# Side-chain swaps in a minibinder for a peptidase T-like protein

The target is a peptidase T-like protein from Candidatus Collierbacteria.

Target sequence: MFLKPMFNQIKDTFIDLVKIDSPTGFELNMAKFVMGKLAILGINSEMDVIGNVIAHVSGDMRKEVLFLNAHLDTVEPGNGIEPVVEPDGRIHSKGNTILGADNKGAIAAILEVLRIFFKDGFKKNHPIDLVFTVGEEAGSRGALGLEYEKLRAKKGYVFDASDGDIGDIEISAPYYNKLEIWLTGRSSHAMDPELGTNVLPVLAAAMTKTNLGRVNGRTLVNLGLVTAGTGINVIPGDVEVVGEVRSHDESELERVTKEIFDTFESEAKDKDIEVETAVTRENYGYEFSVKDKFLLETMGKLSKINLEPGLLKVWGCSDANIFNRMGLKVLNIVDGGRDSHSVDEEITVDELKSLAKVVKRLVE

Starting minibinder: MRYPGGLSKKQYEYRQMFKRRRMAEALDFFLSFVDALIDLSGQLSPEEIAERLEKIIEKTEFFYEMKFGGD

Here is the predicted structure of the unmutated complex.
Amino acid sequence: MFLKPMFNQIKDTFIDLVKIDSPTGFELNMAKFVMGKLAILGINSEMDVIGNVIAHVSGDMRKEVLFLNAHLDTVEPGNGIEPVVEPDGRIHSKGNTILGADNKGAIAAILEVLRIFFKDGFKKNHPIDLVFTVGEEAGSRGALGLEYEKLRAKKGYVFDASDGDIGDIEISAPYYNKLEIWLTGRSSHAMDPELGTNVLPVLAAAMTKTNLGRVNGRTLVNLGLVTAGTGINVIPGDVEVVGEVRSHDESELERVTKEIFDTFESEAKDKDIEVETAVTRENYGYEFSVKDKFLLETMGKLSKINLEPGLLKVWGCSDANIFNRMGLKVLNIVDGGRDSHSVDEEITVDELKSLAKVVKRLVE
Amino acid sequence: MRYPGGLSKKQYEYRQMFKRRRMAEALDFFLSFVDALIDLSGQLSPEEIAERLEKIIEKTEFFYEMKFGGD
């Protein structure tokens, strides 16, 4: 018995994918292409009302259904990508575009694994609810709009994490609030300061009493934008503060957000300064216990291919944030590559094959 | 001079600005998915089109609540 190379189509599949333009909001051609690739493998798929691709892949019916996801969209500049494969296996873009390894490397790995299962008659894999989402790079719009009632799976994987080694697991991602604060006093000419109500002393006191930066190991606070004043000879009567709170704990996020607002309100009290605040929930977090049964099963599967995955607590977000909020138990797996979201983005053929090995092992 | 809810003029103006910005963001979310429906519309009955529009409205309401419902 001689060479039987694994994942021998993955490079060509990846090249085909990145040549199809799919910046956020313009995923339709990519969705149609992926649906066509699935049809060649005997896998029927549909688009939901939001434009996500949903497919139900056959498998060993004694095994539970697993959810599997990658996103179809890329960041900009993502049109007219010209991939170049170097002799050493590095893949990068020619010119001034991203490559699109985020997240088409994961799509390529999934499609290659499905091609292998197709040849074996889908006898060894879990049944799969396969979802390719739109709009991940614009706040997970596809995941928010996904028709979850079409899914059977209760747990599964996203492959959309670039920090770490392939197969490492993001077990915690943050909740994220945007904060807006307005202080309103009264402007006057600086020659008549008693006719005004200067907001800057209140701002300074509130800022000094607010814990900024790494408040603790689970919470970050940054009040990064302050806008005040209209002229050097004018008592400033208005200030706007815009900031963020990130926390791996939703109740701590809410407590810290309230503490910040309470601090500004307390400093303004009885000083003829009005406070107005607003909060926007920019994302929802998740956290898996290190003793979580699904996490331990996942680590056990990877151990059988000699991977001991790192368990990562991150400060970024993915579609996994929304999937976990919606009640799926979803782990986000590091998919490889480097310098995502930049024109220097690259991935190697060996990294694509390593990702496919991970995908295949997780769904078997 | 009192505005609804006992607000000062400045407080009322800020809250109206926030309301308009939030509604604009919800409308942008809604419109971002209508294009997929237009592409499929030649394959759909009028009833199927209406059902899909209702789902997009529901998803837009969910988006609004997830993003702004805690305020």

All structures here are computed rather than measured, so every effect on binding is a prediction.

## Design 1

If the binder takes tyrosine 14 to glutamate and arginine 22 to lysine, the starting sequence is predicted to bind better. It remains the parent, the best design so far. Tyr14 rests against the target's Trp182 and Glu276. Glu14 keeps only the tryptophan contact and brings a negative charge near target Asp238, probably causing repulsion. The shorter Lys22 also loses the arginine's hydrogen bond to the backbone of target Val279, so either swap could be responsible.

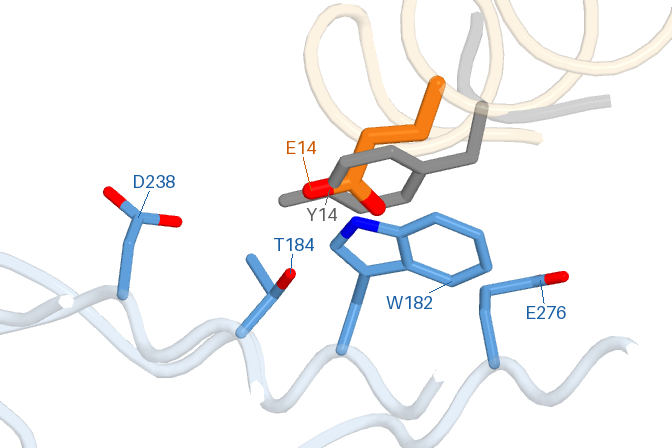
Tyrosine 14 to glutamate, with the old side chain gray, the new one orange, and target Trp182, Asp238 and Glu276 blue. Only one of the repeated predictions is pictured each time, with dashes for its possible hydrogen bonds; the description keeps to bonds found in a majority of the models.

## Design 2

With lysine 55 to arginine, the modelled interface becomes neither stronger nor weaker, and the parent stays. Both side chains touch target Val49 and form a salt bridge with target Glu147. Arginine gives up the bridge to the target's Glu149 and approaches its positive Lys150, apparently at little cost.

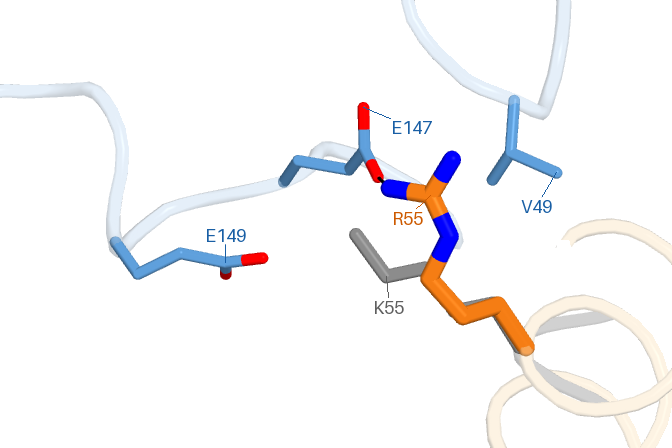
Lysine 55 to arginine, beside target Val49, Glu147 and Glu149.

## Design 3

Swapping lysine 10 to serine and arginine 21 to methionine lowers the binder's predicted affinity, so neither is kept. Ser10 trades a salt bridge with target Asp238 for a hydrogen bond to target Glu274. Met21 removes a positive charge near target Lys178, but also the bridge to target Glu180. The lost charge pairs plausibly outweigh the gains.

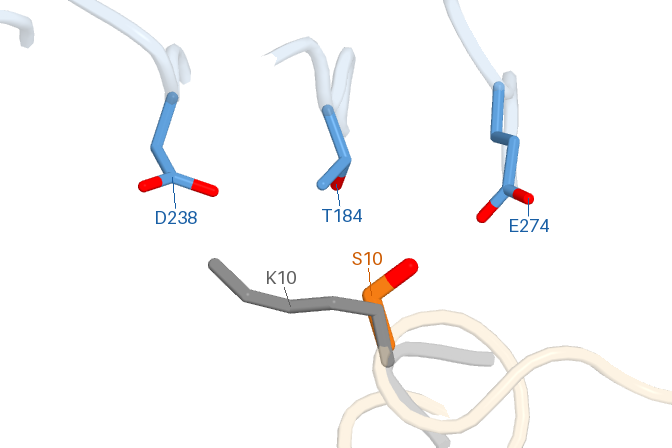
Lysine 10 to serine, with target Thr184, Asp238 and Glu274.

## Design 4

For glutamate 65 to aspartate and lysine 67 to tyrosine, the prediction is weaker binding, and the parent stands. Position 65 has no stable target contact either way. Lys67 pairs with target Glu282, and its backbone hydrogen-bonds to that of target Arg281. Tyr67 lies against the target's Leu144 and Tyr284 but loses both polar links, perhaps because accommodating the ring shifts the backbone.

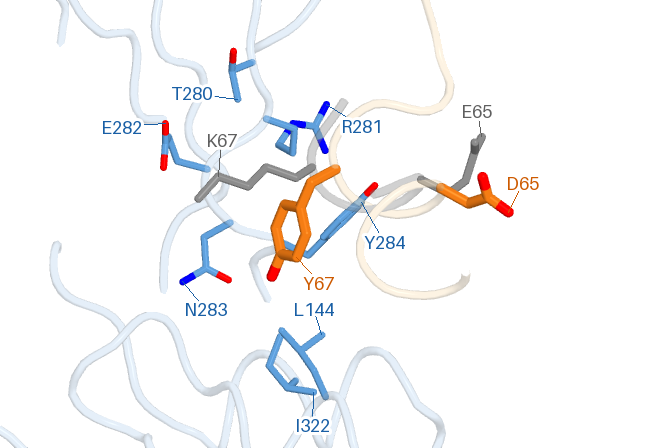
Lysine 67 to tyrosine and glutamate 65 to aspartate, with target Leu144, Arg281, Glu282 and Tyr284.

## Design 5

In predicted binding, the variant with glutamine 11 to histidine and aspartate 71 to tryptophan is essentially unchanged, and it is set aside. Both original residues only graze the target. His11 adds a hydrogen bond to target Glu276, and Trp71 reaches the target's Glu254, Thr257 and Val279. The binder's Arg15 and Phe62 lose some packing, which may cancel the benefit.

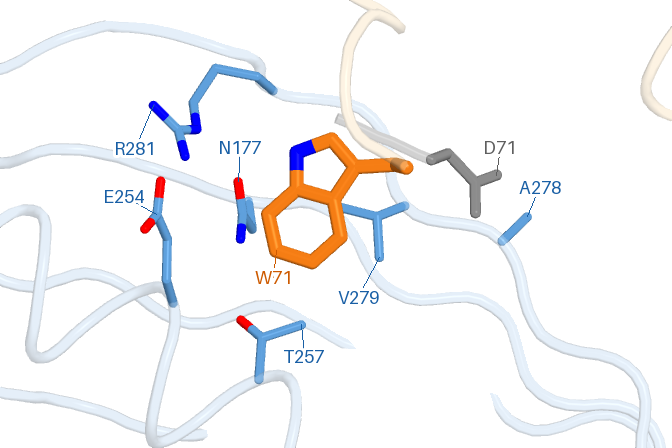
Aspartate 71 to tryptophan, near target Glu254, Thr257 and Val279.

## Design 6

If glycine 70 to histidine goes ahead, the new design is expected to outperform the parent as a binder, and so replaces it. Glycine has no side chain to offer from this terminal loop. His70 settles against the target's Arg281 and Tyr284 and hydrogen-bonds to the latter, while binder Asp71 gains a hydrogen bond to the backbone of target Val279. Together these probably anchor the tail.

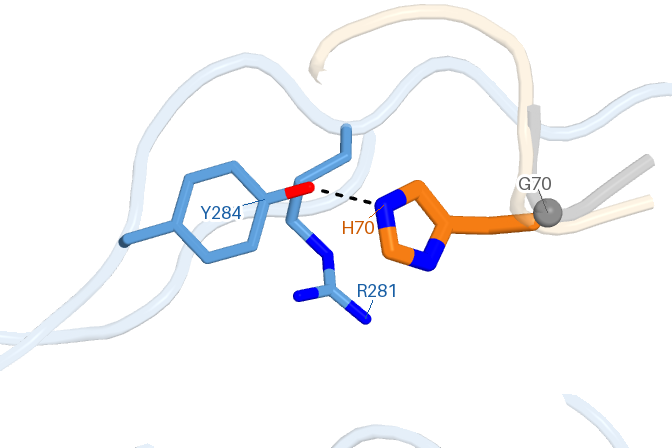
Glycine 70 to histidine, beside target Arg281 and Tyr284.

## Design 7

With aspartate 39 to serine and lysine 67 to leucine, the computed interface is about as strong as before, and the parent stays. Salt bridges to the target's Lys32 and Glu282 disappear, but Leu67 preserves the backbone hydrogen bond with target Arg281. Since Tyr67 loses that bond in design 4, it may matter more than the charge.

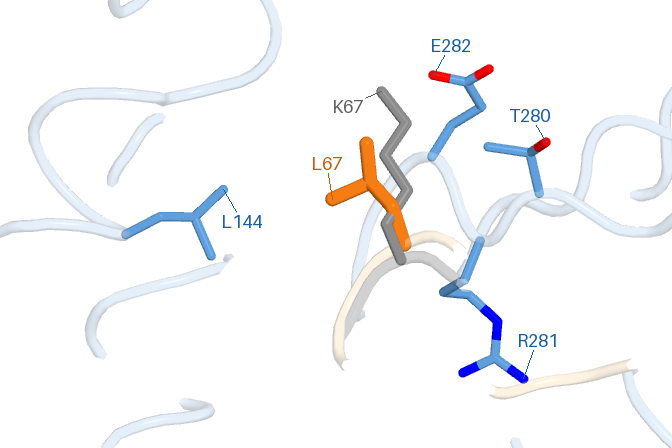
Lysine 67 to leucine, with target Thr280, Arg281 and Glu282.

## Design 8

Swapping phenylalanine 33 to tryptophan and isoleucine 56 to glutamate sharply reduces predicted affinity, and both are dropped. In the parent, Phe33 meets target Ile50 and Ile56 meets target Val49. The variant cannot be placed reliably, so its contacts are unknown. Extra bulk, a charge beside this hydrophobic loop, or both could be to blame.

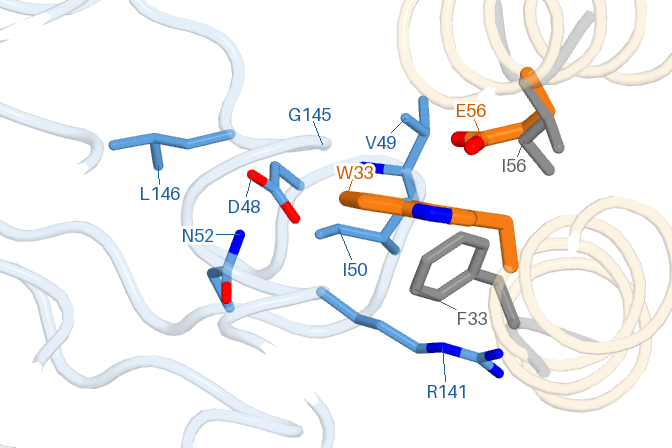
Phenylalanine 33 to tryptophan and isoleucine 56 to glutamate, overlaid on the parent's pose near target Val49 and Ile50.

## Design 9

For glutamine 11 to leucine and aspartate 71 to threonine, the prediction is weakened binding, leaving the parent in place. Leu11 gains contact with target Glu274, but Thr71 merely brushes target Val279, where aspartate makes a hydrogen bond. A looser tail is one possible explanation.

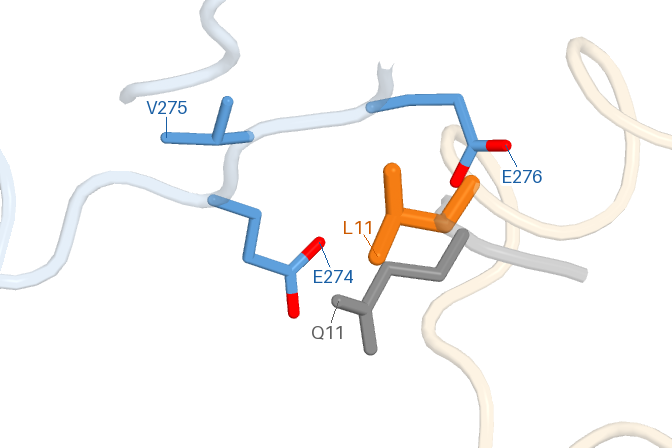
Glutamine 11 to leucine, beside target Glu274, Val275 and Glu276.

## Design 10

In predicted binding, the phenylalanine 63 to lysine variant is severely impaired, and it is discarded. The parent's Phe63 covers target Leu144, whereas the variant has no dependable bound model. This swap acts alone, which suggests that the leucine needs a nonpolar partner and tolerates a charged one poorly.

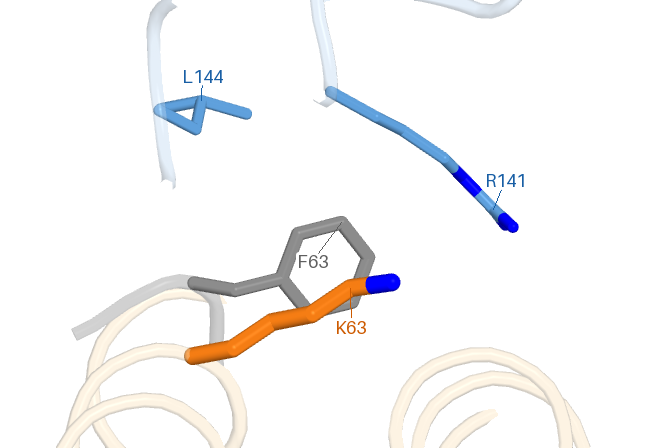
Phenylalanine 63 to lysine, overlaid on the parent's pose near target Arg141 and Leu144.

## Design 11

If the binder takes phenylalanine 18 to valine and phenylalanine 29 to tyrosine, it is predicted to bind better, and it becomes the parent. Val18 still reaches the target's Trp182 and Ala278, though no longer Thr277. Tyr29 keeps a ring against target Arg141 and adds hydrogen bonds to the target backbone at Arg141 and Gly145. Its hydroxyl is an appealing explanation, but neither swap is tested alone.

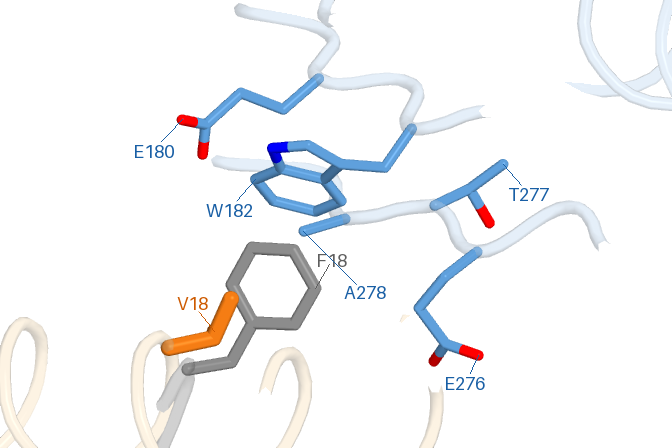
Phenylalanine 18 to valine, with target Trp182, Thr277 and Ala278.

## Design 12

With tyrosine 14 to phenylalanine and phenylalanine 33 to glutamine, the modelled interface holds roughly its strength, and the parent is retained. Phe14 keeps the contacts with the target's Trp182 and Glu276, suggesting that the hydroxyl is dispensable here. Gln33 still leans on target Ile50, so that spot may not require a ring.

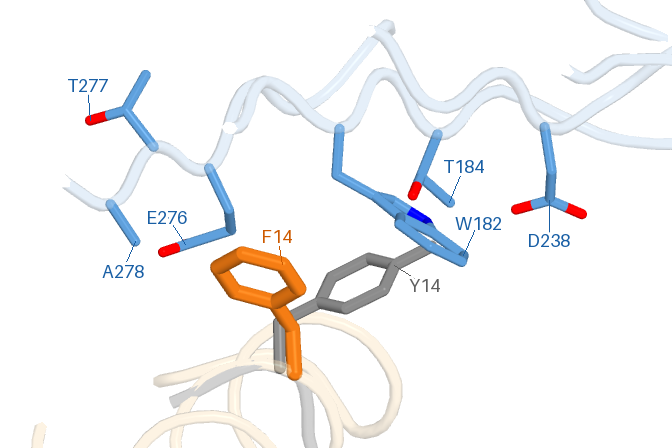
Tyrosine 14 to phenylalanine, near target Trp182, Glu276 and Thr277.

## Design 13

Swapping arginine 15 to lysine and arginine 22 to tyrosine decreases computed affinity, so both arginines stay. Lys15 preserves the salt bridge with target Glu276, and Tyr22 preserves the hydrogen bond to the backbone of target Val279. Binder Arg21 now sits near the like-charged target Lys178, but the contacts do not clearly explain the decline.

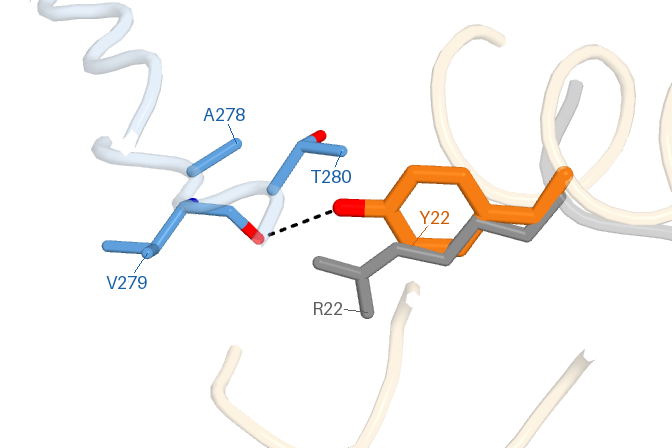
Arginine 22 to tyrosine, beside target Ala278, Val279 and Thr280.

## Design 14

For lysine 10 to glutamate and histidine 70 to arginine, binding is predicted to weaken, and neither carries forward. Glu10 loses the bridge to target Asp238 and faces the negative target Glu274. Arg70 lets go of the target's Arg281 and Tyr284, and binder Asp71 loses its hydrogen bond. Repulsion and a released tail could both contribute.

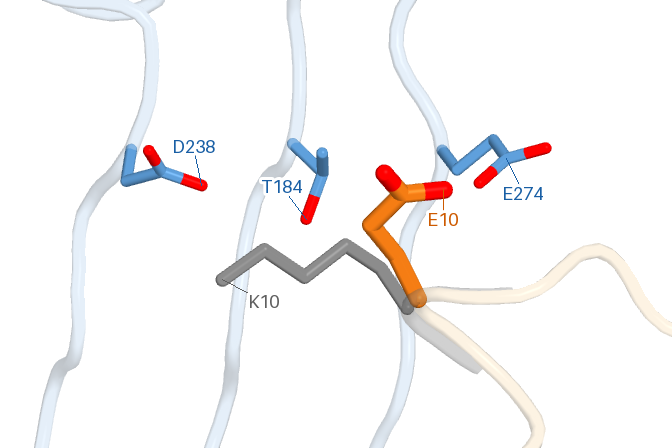
Lysine 10 to glutamate, with target Thr184, Asp238 and Glu274.

## Design 15

In predicted binding, the variant with tyrosine 14 to leucine and alanine 36 to valine is improved, and it takes over as parent. Leu14 maintains contact with the target's Trp182 and Glu276, while binder Gln11 gains a hydrogen bond to that glutamate. Where Ala36 makes no lasting contact, Val36 nestles against the target's Val49, Ile50 and Gly51. Fuller coverage of this hydrophobic loop probably helps, although the credit belongs to the pair.

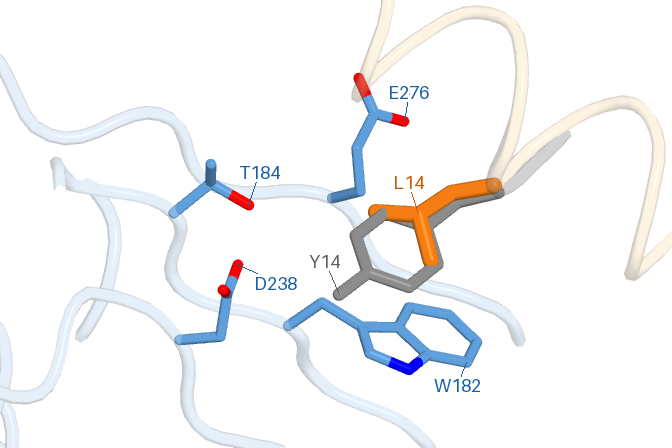
Tyrosine 14 to leucine, beside target Trp182 and Glu276.

## Design 16

If leucine 40 to valine and phenylalanine 62 to isoleucine go ahead, the variant is expected to bind about as well as the parent, which stays. The smaller side chains lose touch with the target's Met47 and Met326, respectively. In possible compensation, binder Met66 picks up target Met326, and binder Ser32 hydrogen-bonds to target Arg141.

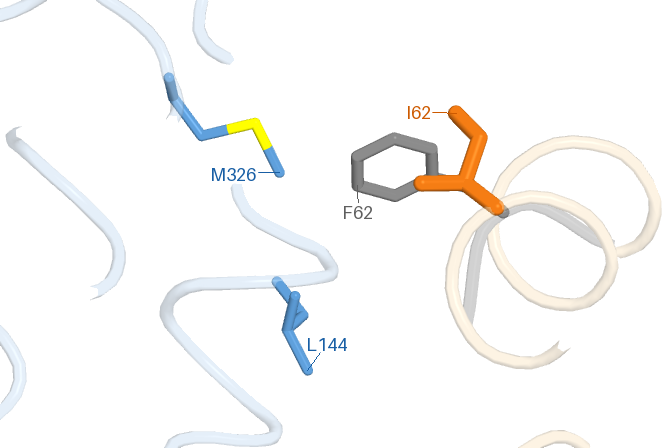
Phenylalanine 62 to isoleucine, with target Leu144 and Met326.

## Design 17

With aspartate 28 to glycine and lysine 59 to glutamate, the modelled interface becomes weaker, and the parent holds. Gly28 forfeits the salt bridge with target Arg141 and may destabilize its own helix. Glu59 cannot donate lysine's hydrogen bond to the backbone of target Leu146. Binder Tyr29 also loses its bond to target Arg141, suggesting a wider disturbance.

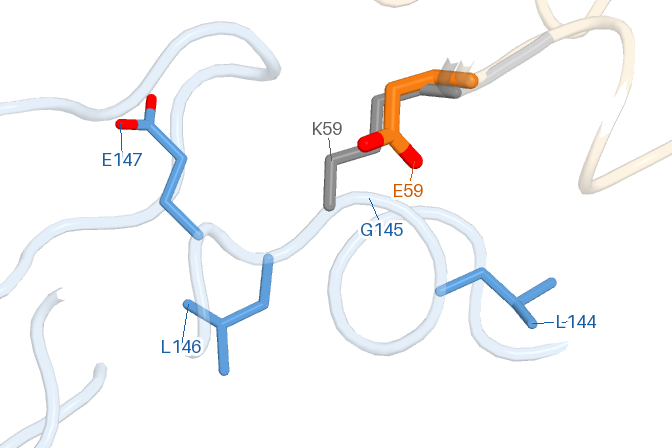
Lysine 59 to glutamate, near target Gly145, Leu146 and Glu147.

## What this target wants

The best overall is design 15, predicted to bind far better than the start. It carries tyrosine 14 to leucine, phenylalanine 18 to valine, phenylalanine 29 to tyrosine, alanine 36 to valine and glycine 70 to histidine.

Final sequence: MRYPGGLSKKQYELRQMVKRRRMAEALDYFLSFVDVLIDLSGQLSPEEIAERLEKIIEKTEFFYEMKFGHD

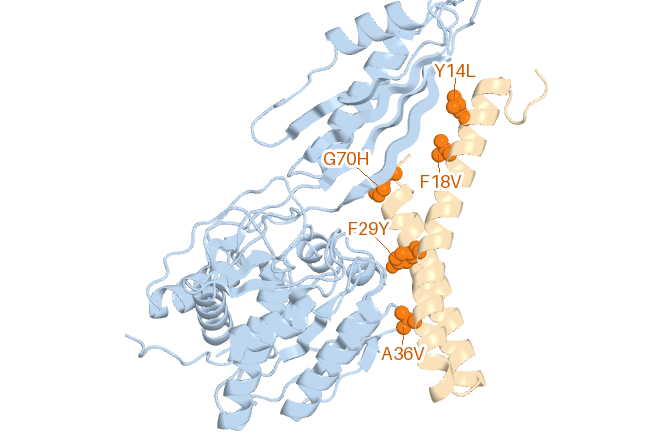
The final complex, with the target pale blue, the binder pale orange and side chains that differ from the start as orange spheres.

The predictions favor nonpolar cover for the target's hydrophobic patches: binder Phe63 on target Leu144, binder Phe33 and Val36 on target Val49 and Ile50, and binder Leu14 and Val18 on target Trp182. Modest aliphatic side chains appear sufficient beside that tryptophan.

They also favor hydrogen bonds to the target's backbone, made from binder positions 22, 29, 59, 67 and 71, and a histidine at 70 against target Tyr284. The preferred designs keep the binder's Lys10, Arg15 and Arg21 facing acidic strand residues, and its Asp28 facing target Arg141, though that evidence comes from paired swaps. Binder positions 39, 40, 55 and 62 look more forgiving.

The clearest thing to avoid is lysine at binder position 63. Glutamate at 10, 14, 56 or 59, tryptophan at 33 and tyrosine at 67 are also suspect, since each appears, alongside another swap, in a design predicted to bind more weakly.